# Nanobody design against the ribonuclease VapC

Target, VapC from the Terrabacteria group: MTYLFDTDRAADWLNGRADARQLVTRLLPTGIAISAVSYAEIVEGILGGRDPAREEEGFQTFLRAIPVLGIDAAIARRTGELRLDLRRRGLGVNHRALDLFVAATALEHGLTLVTRNTRHYRDVPGLTLYQDA

Starting nanobody: QVKLEESGGGSVQAGGSLRLSCAASGHTSNTVLMGWFRQVPGKEREGVARIYIANSHTWYADSVRDRFTISQDNAKNTVYLQMNSLKLEDTAIYYCTLIKIDESGYPYLDEVWGQGTQVTVSS

A model of the two together, with the target as the first chain:
Amino acid sequence: MTYLFDTDRAADWLNGRADARQLVTRLLPTGIAISAVSYAEIVEGILGGRDPAREEEGFQTFLRAIPVLGIDAAIARRTGELRLDLRRRGLGVNHRALDLFVAATALEHGLTLVTRNTRHYRDVPGLTLYQDA
Amino acid sequence: QVKLEESGGGSVQAGGSLRLSCAASGHTSNTVLMGWFRQVPGKEREGVARIYIANSHTWYADSVRDRFTISQDNAKNTVYLQMNSLKLEDTAIYYCTLIKIDESGYPYLDEVWGQGTQVTVSS
């Protein structure tokens, strides 16, 4: 694995956006994963969407190419460490609680995070953010 | 059209080893990954191992990590699954899969499956 897709990038692909298709075409051959957080958010969108059965089928095909990384004790511990470090630096943590699990997942697996929401991650130490270009 | 030809299945005692092979032929140039799934009758298929063709990055299910190794021979368009320290629970039909980018429609991936090969582990 080289890349961890955040929910927004995975959802953009599943919704058929042309920019997301180009991005995945470029990155998938070197390995893309999603976190358990993104899995949950995508399932919420599918079940609340217009055609859950069709969207679920497409998501299962997606998952055959893109594995889901679970939250184990190491990731949970790193999330706690990140939260404490950011709080001690006077930075907000509660508005991005789930994002910090995503960040910890990327850190523990040594992955580059691919997201549109870079402002929520820019202050996370050691995290590599994908730069398009 | 892509065609997958699997080989190497069979019976083995617990603790033994088997090596599965999957050769791809036809239009393979847009392939992004190949892998193995397995299915026990009455259960859903589960992913076993994947290899990303461009950089040989691998992924393994937790249940097989450190026992199974996936590898590729790009000159032959072939992937291998070396299965060591086999357990009774590894008994299943093993399917080779190949995934290509397909820009024409949702979900934008084209998925090819082999016919399956039986692996049976006995005590």

The site combines the target's N-terminus, a helix and loop running from Arg21 to Ile32, and a second stretch from Arg54 to Pro67, with Trp13 and Leu14 nearby. The nanobody's CDR2 lies against target Met1 and Pro29 to Gly31, while CDR3 reaches target Trp13, Gly58 and Thr61. Binder Glu111 forms a salt bridge with target Arg64.

Every structure and binding outcome here is a prediction drawn from a modelled interface, not a measurement. Numbering is sequential along each chain rather than by an antibody scheme. Mutations are always in the binder, and each variant is compared with the template, the best design up to that point.

## The CDR2 turn and the hydrophobic contacts

With p.Ala54Ser/p.His57Asn, the modelled interface improves greatly. Ser54 keeps alanine's contact with target Pro29 and adds a backbone-to-backbone hydrogen bond to it. His57 bonded to the backbone of target Met1, whereas Asn57 rests against Met1 and bonds to target Thr2 and the Thr30 backbone. Binder Glu111 also gains a bond to target Thr61. Small polar residues seem to suit this exposed backbone, though neither mutation can be credited alone. This variant becomes the template.

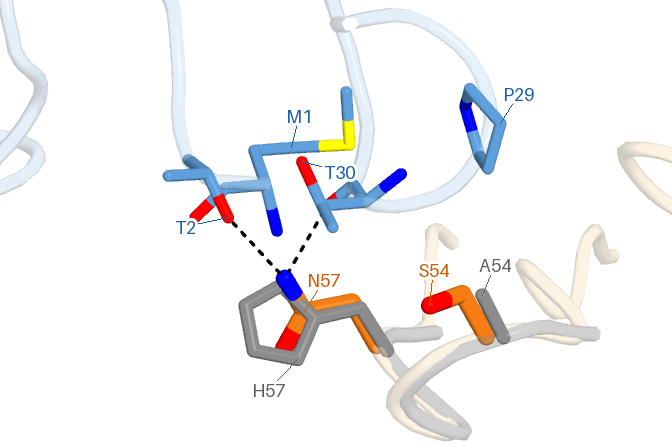
Close-up of p.Ala54Ser/p.His57Asn, with old side chains gray, new ones orange, and target Met1, Thr2, Pro29 and Thr30 blue. Throughout, dashed lines are the polar contacts of just the one model drawn; a bond that most other predictions lack is treated as absent in the text.

The pair p.Leu33Gly/p.Ile101Phe makes the modelled interface deteriorate sharply. In the template, Leu33 in CDR1 touches target Ala65, and Ile101 in CDR3 touches target Thr25. The variant cannot be placed reliably, so its contacts are unknown. Glycine may leave a cavity, or phenylalanine may crowd the helix.

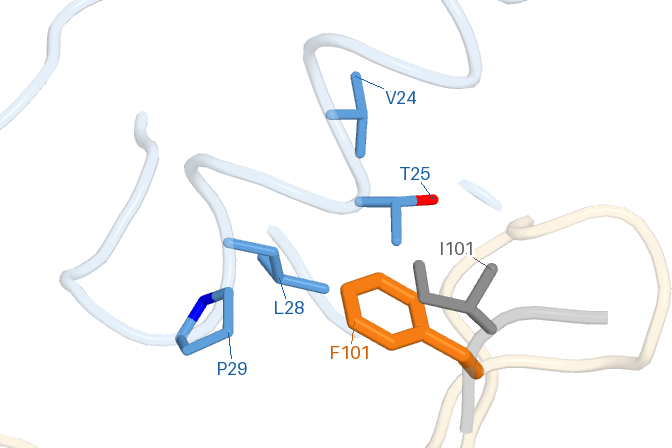
The p.Ile101Phe mutation near target Val24, Thr25, Leu28 and Pro29.

Under p.Asn55Ser/p.Leu109Val, the modelled interface is much poorer. Ser55 stays against target Thr30 and bonds to the target Pro29 backbone, but Asn57 loses its bond to target Thr2. In CDR3, Leu109 lay against target Trp13 and Thr61, which the shorter valine hardly reaches. Either disturbance could contribute.

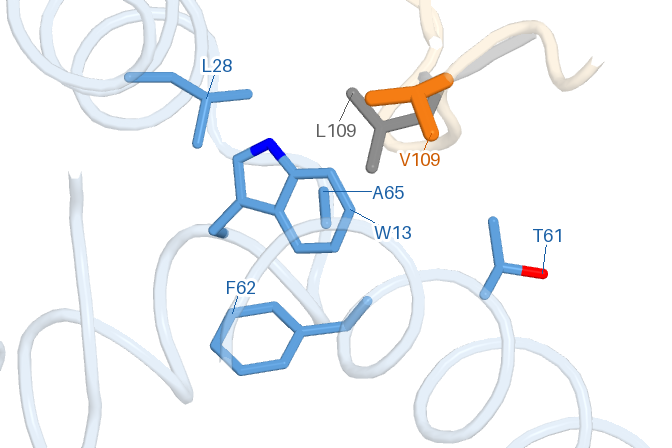
The p.Leu109Val mutation with target Trp13, Leu28, Thr61, Phe62 and Ala65.

## The flanks of CDR2

The single mutation p.Arg50Leu improves the modelled interface. Arg50 bonded to the backbone of target Leu63 and Arg64 and touched target Pro67, while leucine only grazes Arg64. The contacts therefore do not explain the gain. Possibly it is costly to confine a charged group here, and a neutral side chain avoids that cost. Leu50 joins Ser54 and Asn57 in the template.

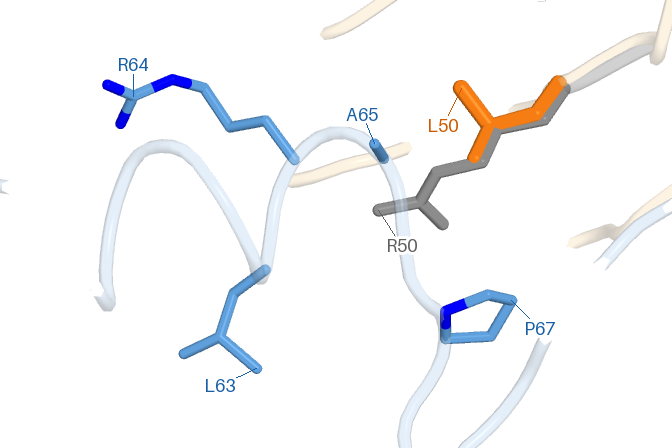
The p.Arg50Leu mutation beside target Leu63, Arg64, Ala65 and Pro67.

For p.Asn57His/p.Tyr106Lys, the modelled interface deteriorates markedly. His57 bonds to target Met1 and Thr2 but lacks asparagine's bond to the Thr30 backbone. Tyr106 rested on target Arg54 and Gly58, whereas lysine merely brushes target Arg21, and binder Pro107 loses its hold on target Trp13, Gly58 and Thr61. Both loops are affected, so the causes cannot be separated.

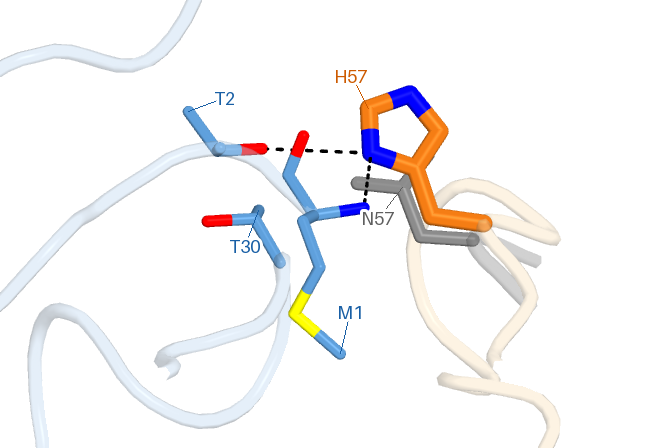
The p.Asn57His mutation with target Met1, Thr2 and Thr30.

On its own, p.Asn57Tyr brings a large deterioration of the modelled interface. Tyrosine touches target Met1 and bonds to its backbone, but gives up the bonds to target Thr2 and Thr30. The backbone bond from Ser54 to target Pro29 also disappears. A compact amide apparently bridges the target's N-terminus and loop in a way that a ring cannot.

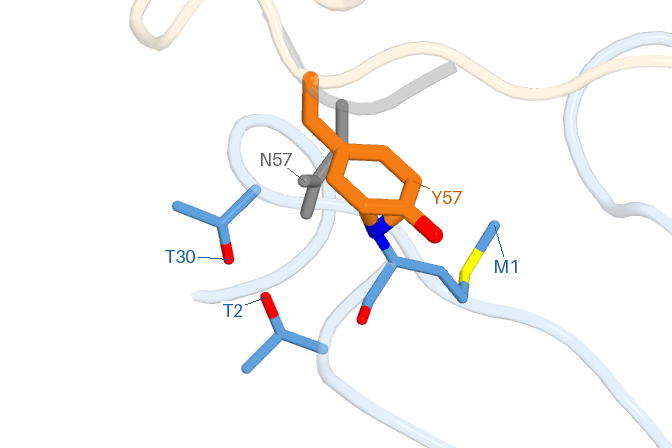
The p.Asn57Tyr mutation with target Met1, Thr2 and Thr30.

## CDR3 and the contacts around target Ala65

Combining p.Ile99Leu/p.Tyr106Lys leaves the modelled interface far worse. Ile99, at the base of CDR3, touched target Arg64 and Ala65, and leucine keeps only Arg64. Lys106 leaves target Arg54 and Gly58 for faint contact with target Asn15 and Gly16. A positive charge may be unwelcome near the target's arginines, but lysine is not tested alone.

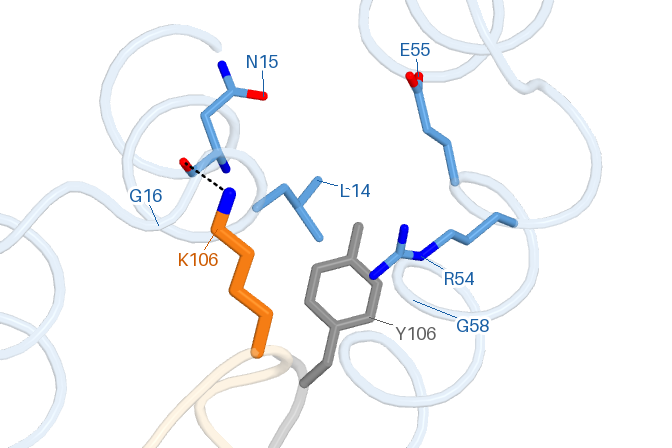
The p.Tyr106Lys mutation with target Leu14, Asn15, Gly16, Arg54, Glu55 and Gly58.

The modelled interface deteriorates severely with p.Leu33Tyr/p.Tyr52His, and no dependable placement emerges. In the template, Tyr52 spans target Met1, Leu28, Thr30 and Gly31 and bonds to the Ala65 backbone. Histidine may be too short to do the same, while tyrosine may be too bulky where Leu33 meets target Ala65.

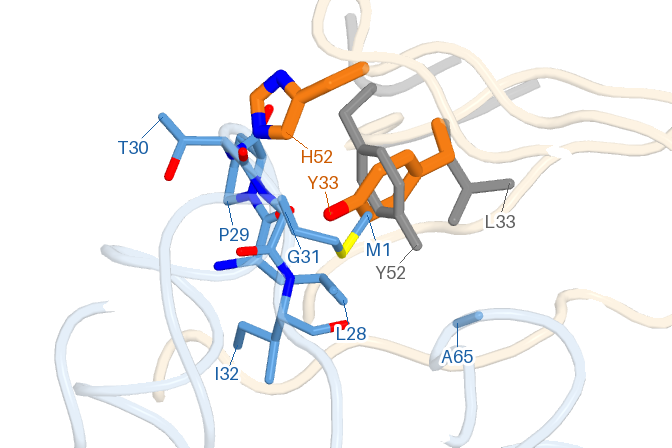
The p.Leu33Tyr/p.Tyr52His variant laid onto the template's pose, with target Met1, Leu28 to Ile32 and Ala65.

The variant p.Asn55Glu/p.Ile99Leu shows a steep decline in the modelled interface. Glu55 still touches target Thr30 but loses the bond to its backbone, and Leu99 this time keeps target Ala65 while losing Arg64. Ser54 and Pro107 also lose their backbone bonds to the target. Isoleucine's branching may help it cover both partners, although the effect of leucine is never isolated.

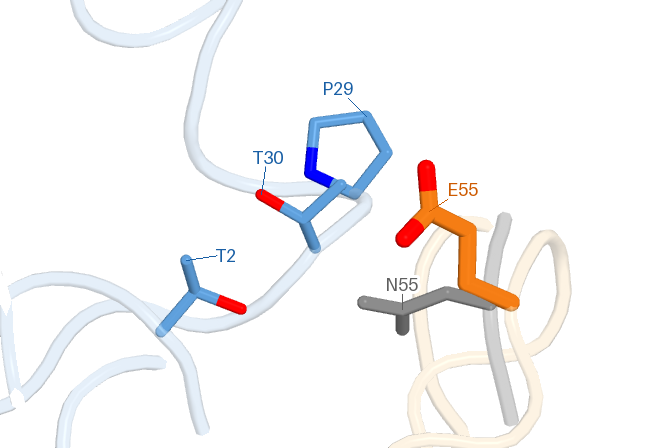
The p.Asn55Glu mutation near target Thr2, Pro29 and Thr30.

With p.Tyr106Gly, the modelled interface deteriorates. The ring's contacts with target Arg54 and Gly58 give way to a backbone bond to target Arg21. Pro107 slips off target Gly58 and Thr61, and Glu111 loses its bond to Thr61. Without a side chain here, the loop may be too flexible to stay seated.

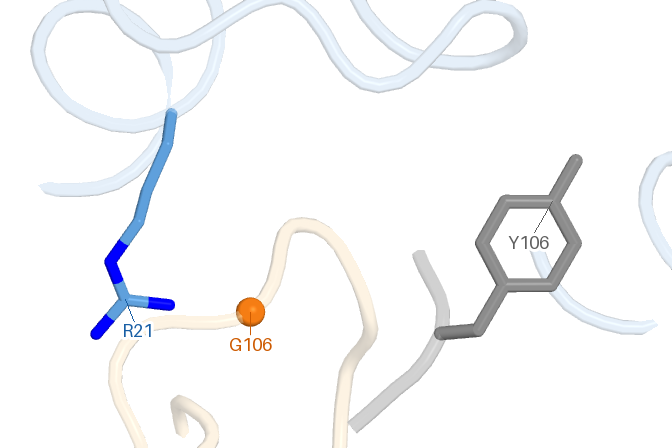
The p.Tyr106Gly mutation near target Arg21, with the old binder laid onto the new pose.

## Around the target's Pro29 loop and Arg64

The modelled interface is essentially unchanged by p.Asn55His. Histidine loses the bond to the target Thr30 backbone and only skims that residue. Meanwhile, binder Ile53 gains a backbone bond to target Pro29 and Ser54 touches Thr30, which may compensate. The template keeps Asn55.

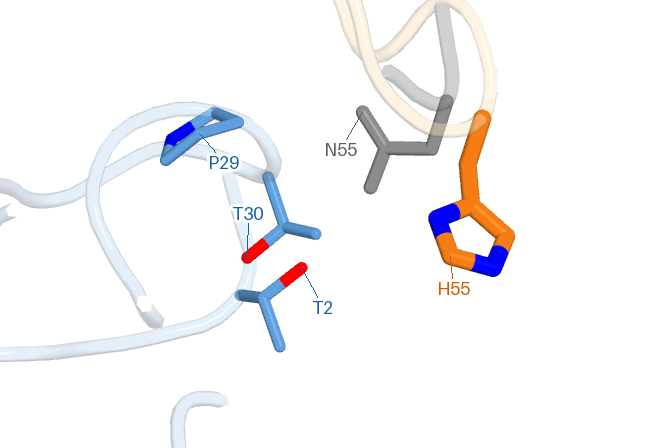
The p.Asn55His mutation near target Thr2, Pro29 and Thr30.

Introducing p.Leu50Glu makes the modelled interface deteriorate heavily. Like leucine, glutamate scarcely meets target Arg64, and it forms no salt bridge. Binder Tyr52 loses target Thr30 and Gly31, and binder Val32 loses target Pro29. Since leucine outperforms both arginine and glutamate, this position probably disfavors charge of either sign.

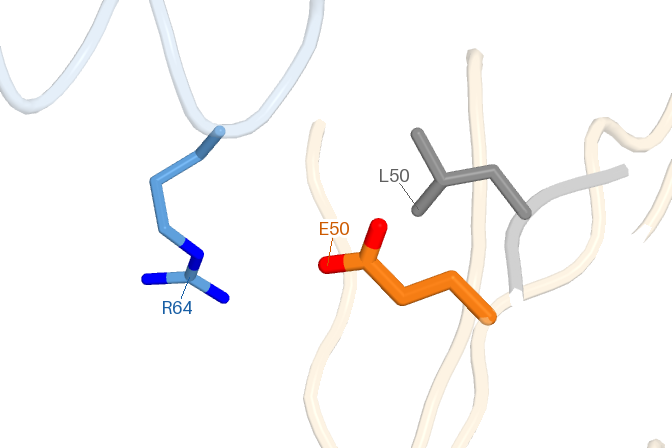
The p.Leu50Glu mutation beside target Arg64.

With p.Leu33Asp/p.Ser54His, the modelled interface worsens drastically, and the binder's position is uncertain. Aspartate puts a charge where leucine met the methyl group of target Ala65. Histidine adds bulk where serine sat close to target Pro29. Either could be disruptive.

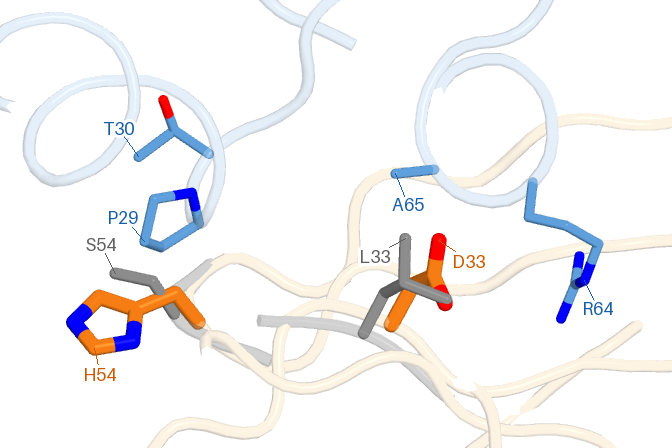
The p.Leu33Asp/p.Ser54His mutations with target Pro29, Thr30, Arg64 and Ala65.

## The CDR3 tip and the outer edge of CDR2

After p.Tyr106Val, the modelled interface holds about steady. Valine rests on target Arg21 in place of Arg54 and Gly58, even as Pro107 loses its bond to target Trp13 and its contact with Gly58. The ring thus seems dispensable, and valine may restrain the loop better than glycine does. The template retains Tyr106.

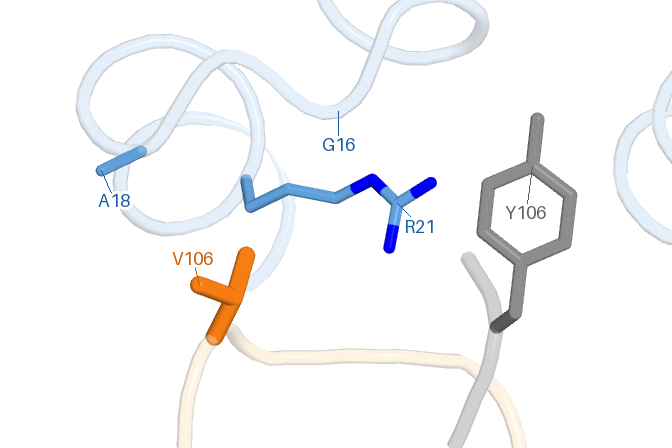
The p.Tyr106Val mutation with target Gly16, Ala18 and Arg21, the old binder laid onto the new pose.

The mutation p.Thr58Met makes no appreciable difference to the modelled interface. Both side chains are only marginally in touch with target Met1, suggesting a peripheral position. Thr58 stays.

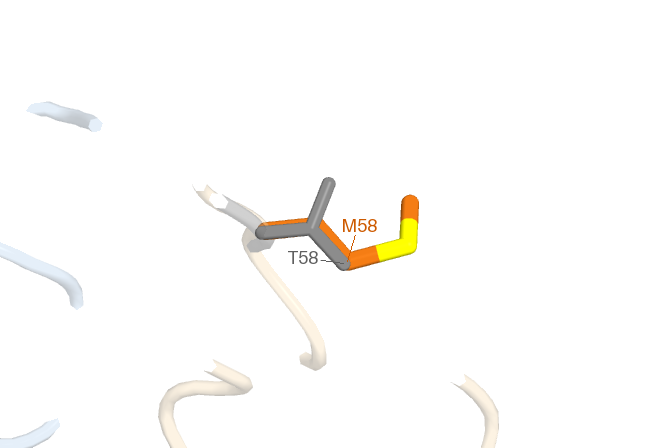
The p.Thr58Met mutation, with no target residue close enough to be drawn.

## What the target wants from a binder

The best design carries p.Arg50Leu/p.Ala54Ser/p.His57Asn. Its modelled interface is confidently predicted and much improved over the start.

Its sequence: QVKLEESGGGSVQAGGSLRLSCAASGHTSNTVLMGWFRQVPGKEREGVALIYISNSNTWYADSVRDRFTISQDNAKNTVYLQMNSLKLEDTAIYYCTLIKIDESGYPYLDEVWGQGTQVTVSS

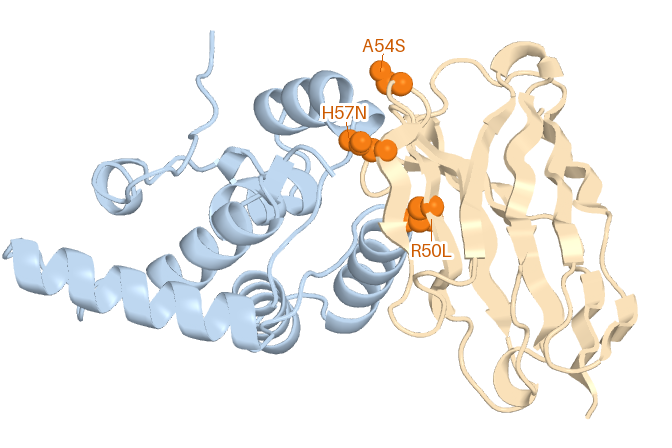
The whole complex, with the target pale blue, the binder pale orange and the side chains that differ from the start as orange spheres.

The predictions favor a CDR2 that fits closely to the target's N-terminus and Pro29 loop, with small Ser54, the bridging amide of Asn57 and the broad ring of Tyr52. Binder position 50 does best with neutral leucine, despite making little contact.

Binder Leu33 and Ile99 supply aliphatic contact at target Ala65, and Leu109 does so at target Trp13. Every variant altering them fares much worse, though always alongside another mutation. Binder Phe37, Trp113 and Glu111 surround target Arg64, and Pro107 and Tyr108 lie against the target's helices, but these positions are untested.

There is some freedom in the binder for histidine at 55, methionine at 58 and valine at 106. The predictions argue against charge at 50, a bulky ring at 57 and glycine at 106, and less conclusively against lysine at 106.